# Fitting a minibinder to a DUF2948 family protein

The binding site on this DUF2948 family protein from Geminicoccus poses a mixed chemical problem. Its strands and a neighboring loop expose aliphatic and aromatic side chains, with arginines and acidic residues close by. A binder has to cover the oily surface while leaving the charged groups with partners or access to water.

Target sequence: MAEKRVRLQATDVEDLAVIAAFLQDARTCVAEMAYDPAAGRFMIAFIRYRREQYRDTTRCEGLTECSSALVVDEVAKVRYRGIDETARLAELNLLTIATEPAPGTDLFVDLVFAGQGTIRLQVPAVRAKLDDFSDPVPCQISPCDHFNAA

Starting minibinder, 94 residues: SSLTPEERENLQRMVELAALWADAAFRQAAAPELVDPLFPNPGRAFFDRLRRDPLGGNPRLVAAFREMFTEYALEERGFTEEQVRATLRLIFDR

Here is the predicted structure of the unmutated complex.
Amino acid sequence: MAEKRVRLQATDVEDLAVIAAFLQDARTCVAEMAYDPAAGRFMIAFIRYRREQYRDTTRCEGLTECSSALVVDEVAKVRYRGIDETARLAELNLLTIATEPAPGTDLFVDLVFAGQGTIRLQVPAVRAKLDDFSDPVPCQISPCDHFNAA
Amino acid sequence: SSLTPEERENLQRMVELAALWADAAFRQAAAPELVDPLFPNPGRAFFDRLRRDPLGGNPRLVAAFREMFTEYALEERGFTEEQVRATLRLIFDR
Repeated sequence: MAEKRVRLQATDVEDLAVIAAFLQDARTCVAEMAYDPAAGRFMIAFIRYRREQYRDTTRCEGLTECSSALVVDEVAKVRYRGIDETARLAELNLLTIATEPAPGTDLFVDLVFAGQGTIRLQVPAVRAKLDDFSDPVPCQISPCDHFNAA
Repeated sequence: SSLTPEERENLQRMVELAALWADAAFRQAAAPELVDPLFPNPGRAFFDRLRRDPLGGNPRLVAAFREMFTEYALEERGFTEEQVRATLRLIFDR
């Protein structure tokens, strides 16, 4: 069974929505993030669920996860709210990536985390990529299990 | 020494990512007054993850990564030899 690593590029909002789907419920922390303002580059590493391995994307049986990097280019500005920058290793779960109009012809690209945390990137256009950089492993905690505590 | 085409492509992606995170770290060290307080030490956690998860201590893949990163960083990214050594130490040494 060939284990294909995901390599996606995004050049518009629709492409970015595909990346957001691949990153649904992905885990990260502040320590995994970097912003290089001279290069205009924002980088963040996730552990993401490889839901695309199944046709039924709600299936959790045998689900695998891998490390994946999101790189966003041409980021002029980074702002955040609802994130404790001192809790650098505290887990953050990505819910979605949203876009909104920004001043002029710019866009806001928002990384929206569970618990109301948001990182907002201001870009003139969508230029992003998602690159898996590890082999898949069995999930430590199934994403279907978080509703069982209720 | 001998890498499959898939292994070489996967290592190349990891090499390129490592260079991006190292660039951020070196640029921050060179201009600490421009550091965003949210992102004060880029790359440390990423390098730890890279060493542990994708390479897994496989000596053949580690050796290939070291060689490929050195060539890429010097020839494509304009790193100095000291920057290459510092990055490889962050990835592989404790």

All structures and effects on binding here are computed, so treat them as plausible estimates rather than measurements. Each round alters the current lead, meaning the best design so far, and is compared with it.

## Round 1: p.Arg44Glu

Reversing the charge at position 44, in the binder's second helix, makes computed binding go up. Neither arginine nor glutamate keeps a steady hold on the target. Elsewhere, binder Asn10 gains a hydrogen bond to target Arg5, and binder Phe46 meets target Ala45. The benefit may be indirect or electrostatic, since local contacts do not explain it. Glu44 is carried forward.

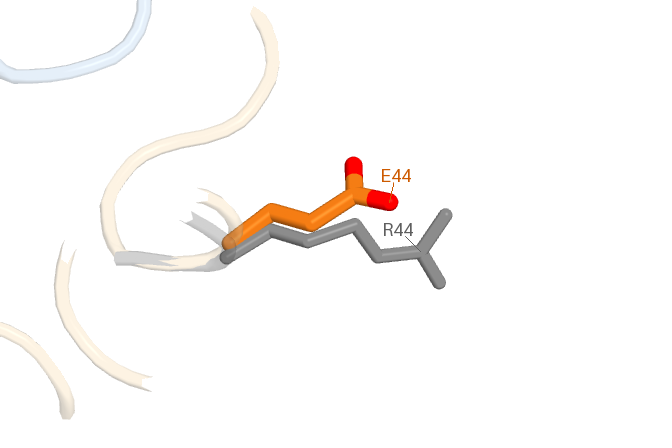
The p.Arg44Glu change, with the old side chain gray and the new one orange; target residues, blue in close-ups, are too distant to appear here. Each close-up shows one of several predicted models, with close polar atoms joined by dashes; some don't hold up in repeat predictions, and the text doesn't count them.

## Round 2: p.Leu50Tyr

Tyrosine in place of Leu50, also in the second helix, is predicted to destabilize the complex. Both side chains lie against target Phe133, but binder Pro54 now loses target Phe133 and Ser134, and binder Asn10 loses its hydrogen bond. The larger, more polar ring may fit this spot less comfortably. Leu50 stays.

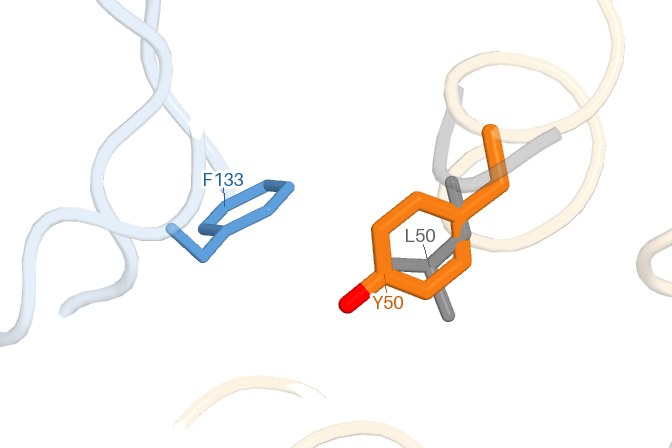
The p.Leu50Tyr change beside target Phe133.

## Round 3: p.Asp23Arg/p.Arg27His/p.Pro40Glu

With two changes in the first helix and one in the following loop, computed binding goes up. Binder position 23 only grazes target Asp36, before and after. His27 trades arginine's salt bridge with that aspartate for a hydrogen bond, touches target Ala38, and removes a positive charge near target Arg41.

Where Pro40 rests against target Arg88, Glu40 makes a backbone hydrogen bond to it. Binder Pro37 gains one too, and the binder's own Asp36 hydrogen-bonds to target Tyr80, although binder Phe46 leaves target Ala45. Less repulsion and a better-seated loop could both contribute, but no single change can take the credit. All three enter the current lead.

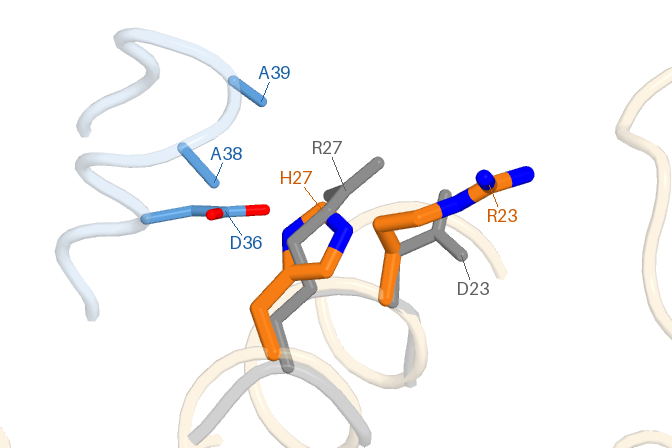
The p.Arg27His and p.Asp23Arg changes with target Asp36, Ala38 and Ala39.

## Round 4: p.His27Lys/p.Leu38Ser/p.Arg77Ser

Computed binding goes down sharply with these changes to the first helix, loop and third helix. Lys27 lacks histidine's hydrogen bond to target Asp36. Ser38 keeps contact with target Glu85 and Arg88, but exchanges leucine's packing against target Val30 and Tyr80 for a hydrogen bond to Tyr80. Ser77 removes a like charge near target Arg41 and has no lasting contact.

Lost nonpolar packing in the loop is a plausible cause, though the changes are not tested separately. None is kept.

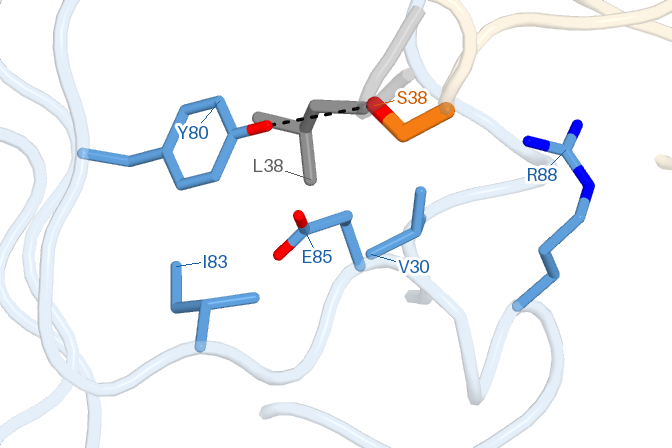
The p.Leu38Ser change among target Val30, Tyr80, Ile83, Glu85 and Arg88.

## Round 5: p.His27Ser

Serine at binder position 27 leaves computed binding about the same. It gives up histidine's packing against target Asp36 and Ala38 but still hydrogen-bonds to Asp36. This suggests that the polar link matters more than the ring. The current lead retains His27.

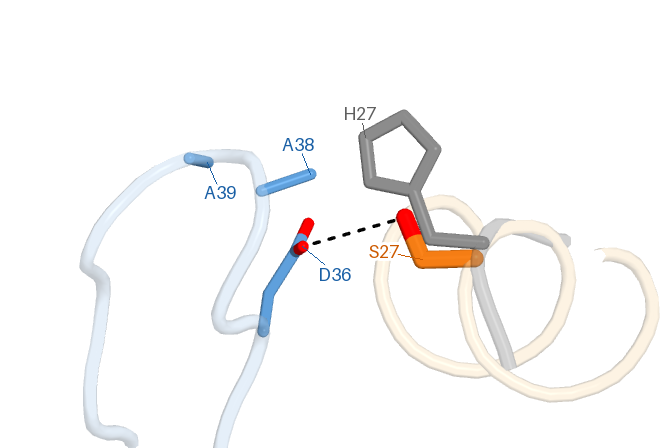
The p.His27Ser change with target Asp36, Ala38 and Ala39.

## Round 6: p.Ala45Leu

Enlarging Ala45 in the binder's second helix to leucine has little effect on predicted stability. Leucine keeps alanine's contacts with target Ala31 and Glu32 and also reaches target Leu89, while binder Leu38 loses its backbone hydrogen bond to target Arg88. Extra reach brings no net gain, so alanine remains.

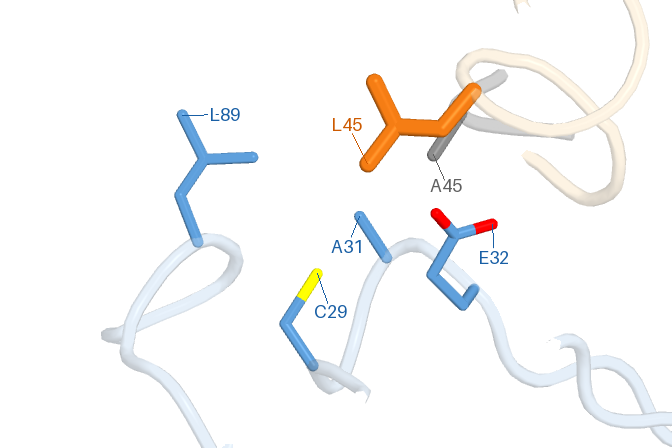
The p.Ala45Leu change near target Cys29, Ala31, Glu32 and Leu89.

## Round 7: p.Leu20Asp

Computed binding holds steady when aspartate replaces Leu20 in the first helix. Leucine lies against target Arg41 and Val71, whereas aspartate forms a salt bridge with Arg41 and touches target Met43. At this border between charged and oily surface, an ion pair may compensate for lost nonpolar contact. Leu20 is retained.

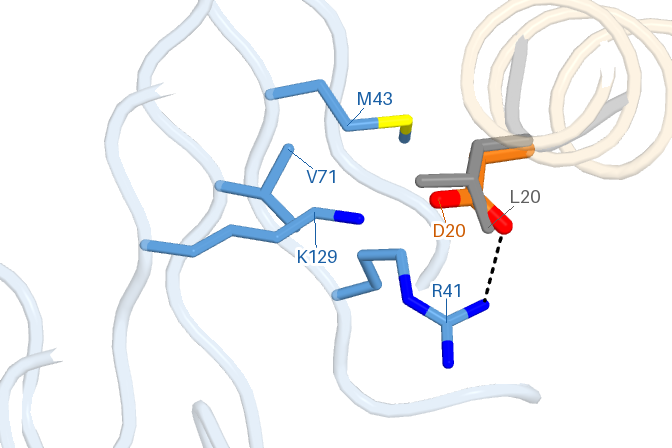
The p.Leu20Asp change with target Arg41, Met43, Val71 and Lys129.

## Round 8: p.Arg13Tyr

Tyrosine at position 13 of the first helix is predicted to leave the complex about as stable as before. Arginine hydrogen-bonds to the backbone of target Val6 and Asp132 but sits near the like charge of target Arg7. Tyrosine sheds both the bonds and the repulsion, resting against target Arg7 and Asp131. These effects may cancel, and Arg13 stays.

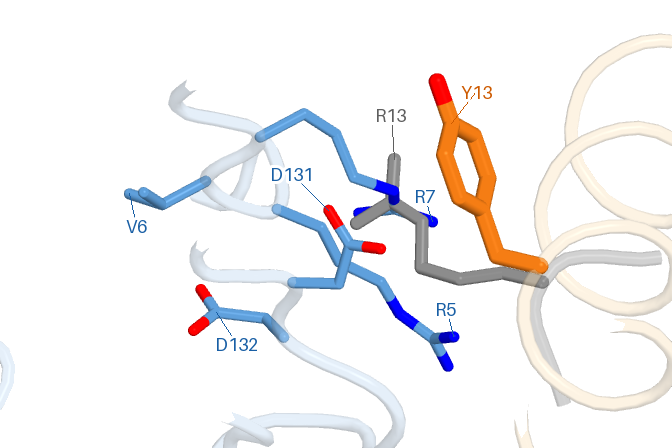
The p.Arg13Tyr change with target Arg5, Val6, Arg7, Asp131 and Asp132.

## Round 9: p.Pro54Gly

Replacing Pro54 with glycine in the second helix is predicted to stabilize the complex. Proline presses against target Phe133 and Ser134, while glycine merely brushes them and target Arg5. Binder Asp53 takes over from binder Arg49 in hydrogen-bonding to target Ser67, and binder Trp21 gains contact with target Ala34.

Proline restricts the backbone, so removing it may let neighboring residues settle better, even as position 54 itself loses contact. Gly54 joins the current lead.

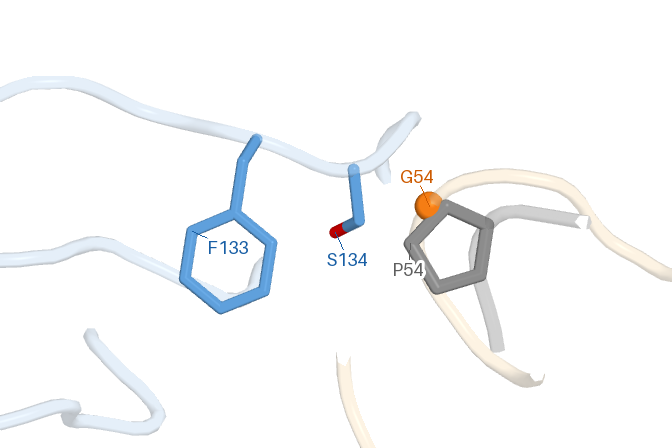
The p.Pro54Gly change beside target Phe133 and Ser134.

## Round 10: p.Leu50Gly

Glycine at binder position 50 is predicted to destabilize the complex severely. Leucine's contact with target Phe133 disappears, as does the backbone hydrogen bond from binder Pro37 to target Arg88. Glycine probably leaves a gap and may also loosen the helix. Together with the tyrosine result, this suggests a preference for a medium-sized aliphatic side chain. Leu50 is kept.

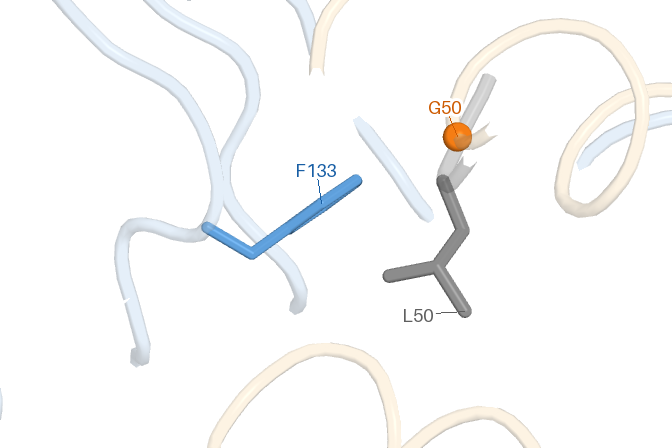
The p.Leu50Gly change beside target Phe133.

## Round 11: p.Asn10Tyr

Exchanging Asn10 in the first helix for tyrosine barely moves computed binding. Both residues touch target Arg5, and tyrosine also reaches target Phe133 and Ser134, hydrogen-bonding to their backbone. However, binder Leu50 loses its contact with Phe133, which may offset the gain. The current lead is unchanged.

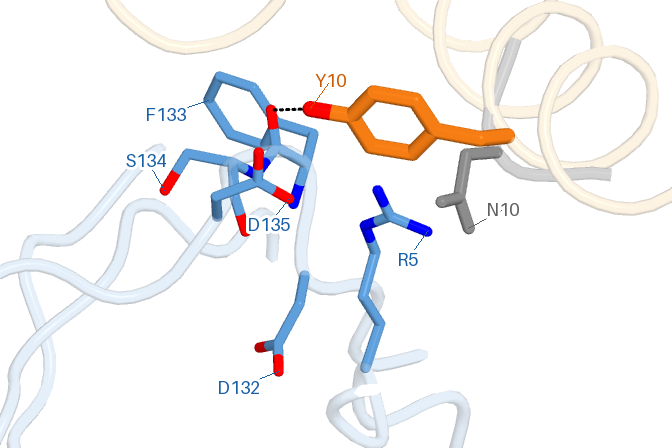
The p.Asn10Tyr change with target Arg5, Asp132, Phe133, Ser134 and Asp135.

## Round 12: p.Leu17Pro/p.Arg23Glu/p.Gly54Ser

With two changes in the first helix and one in the second, computed binding goes down. Pro17 loses leucine's packing against target Ala69 and Phe133. Glu23 forms a salt bridge with target Arg41 but approaches the like charge of target Asp36. Ser54 hydrogen-bonds to the backbone of target Phe133, while binder Asp53 loses its bond to target Ser67.

Proline is a reasonable suspect, since it also lacks the amide hydrogen used in helical bonding, but this round does not isolate it. All three changes are dropped.

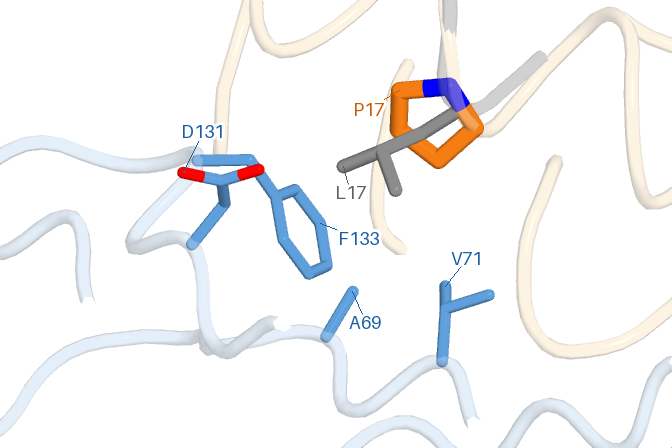
The p.Leu17Pro change with target Ala69, Val71, Asp131 and Phe133.

## Round 13: p.Ala45His

Predicted stability is essentially unchanged with histidine at binder position 45. Like leucine, it adds target Leu89 to alanine's contacts with target Ala31 and Glu32. Binder Phe46 also regains target Ala45. There appears to be room for bulk here but little reward for it, and the change is not adopted.

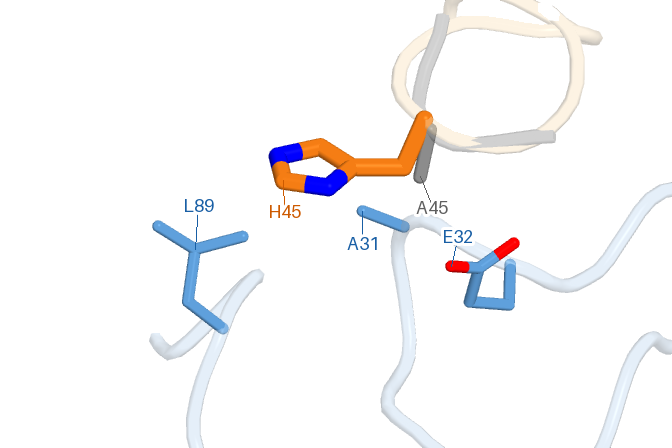
The p.Ala45His change near target Ala31, Glu32 and Leu89.

## Round 14: p.Ala45Gly

Trimming the same alanine to glycine leaves computed binding level. Packing against target Ala31 and Glu32 gives way to a hydrogen bond between the backbones of binder Gly45 and target Ala31. Since larger and smaller residues fare alike, this side chain probably contributes little. Alanine stays.

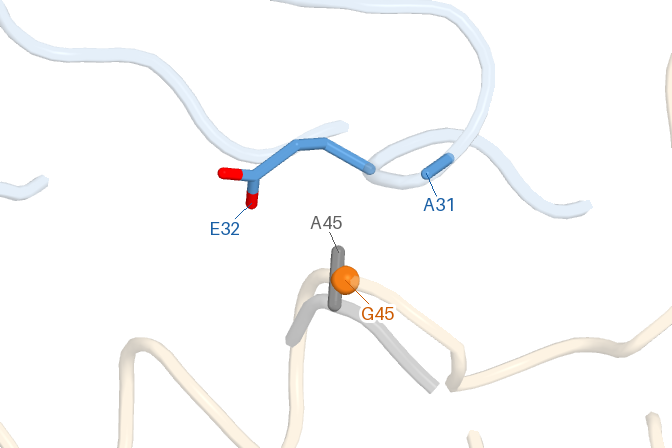
The p.Ala45Gly change beside target Ala31 and Glu32.

## Round 15: p.Asn10Asp

Aspartate at binder position 10 is predicted neither to stabilize nor to destabilize the complex appreciably. It keeps asparagine's contact with target Arg5 and adds a salt bridge to it, while binder Glu44 pairs with target Arg88. Such ion pairs may only repay the cost of stripping water from their charges. Asn10 remains.

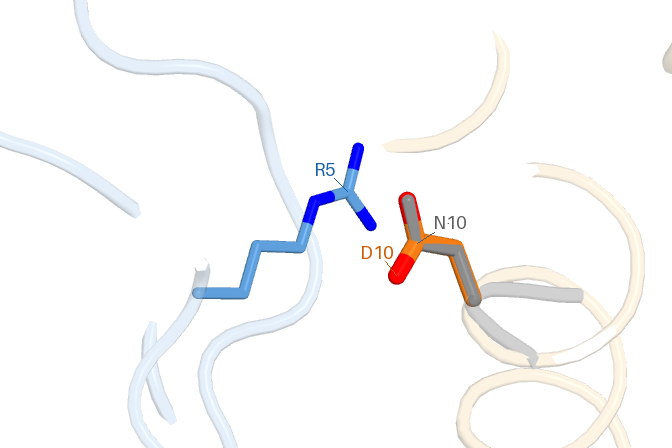
The p.Asn10Asp change beside target Arg5.

## The resulting design

The best design is the lead from round 9, carrying p.Asp23Arg/p.Arg27His/p.Pro40Glu/p.Arg44Glu/p.Pro54Gly. Its computed binding is far better than that of the start, and its interface is predicted with confidence.

Its sequence: SSLTPEERENLQRMVELAALWARAAFHQAAAPELVDPLFENPGEAFFDRLRRDGLGGNPRLVAAFREMFTEYALEERGFTEEQVRATLRLIFDR

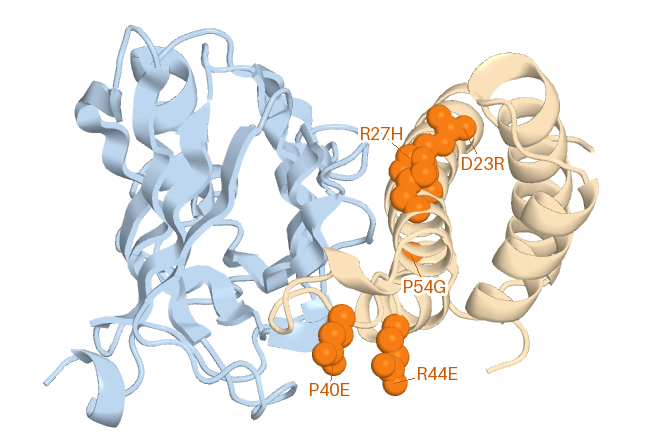
The whole final complex, with the target pale blue, the binder pale orange and the side chains that differ from the start as orange spheres.

## What this target wants from a binder

The predictions favor a nonpolar center. Binder Met14, Leu17, Phe46 and Leu50 gather around target Phe133, while binder Trp21 covers target Ala34, Met43, Ile44 and Ala69. In the binder's loop, Leu38 meets target Val30 and Tyr80, and Phe39 lies against a patch including target Met33, Tyr35 and Phe42. Of these binder positions, only 50 is varied alone, and leucine is favored over both tyrosine and glycine. Support for Leu17 and Leu38 comes from combined changes, and for the rest from modelled contacts only.

Around that center, the favored design supplies polar partners. Histidine or serine at binder position 27 hydrogen-bonds to target Asp36. Binder Asp36, Arg49 and Asp53 pair with target Tyr80, Glu32 and Ser67, respectively, and the loop backbone holds target Arg88. The predictions also prefer glutamate to arginine at binder position 44 and glycine to proline at 54, while positions 10, 13, 20 and 45 tolerate the alternatives tried.

They argue against a much smaller or bulkier side chain at position 50 and, less certainly, against proline at 17 or a small polar residue at 38. An added contact at the rim does not by itself raise computed binding.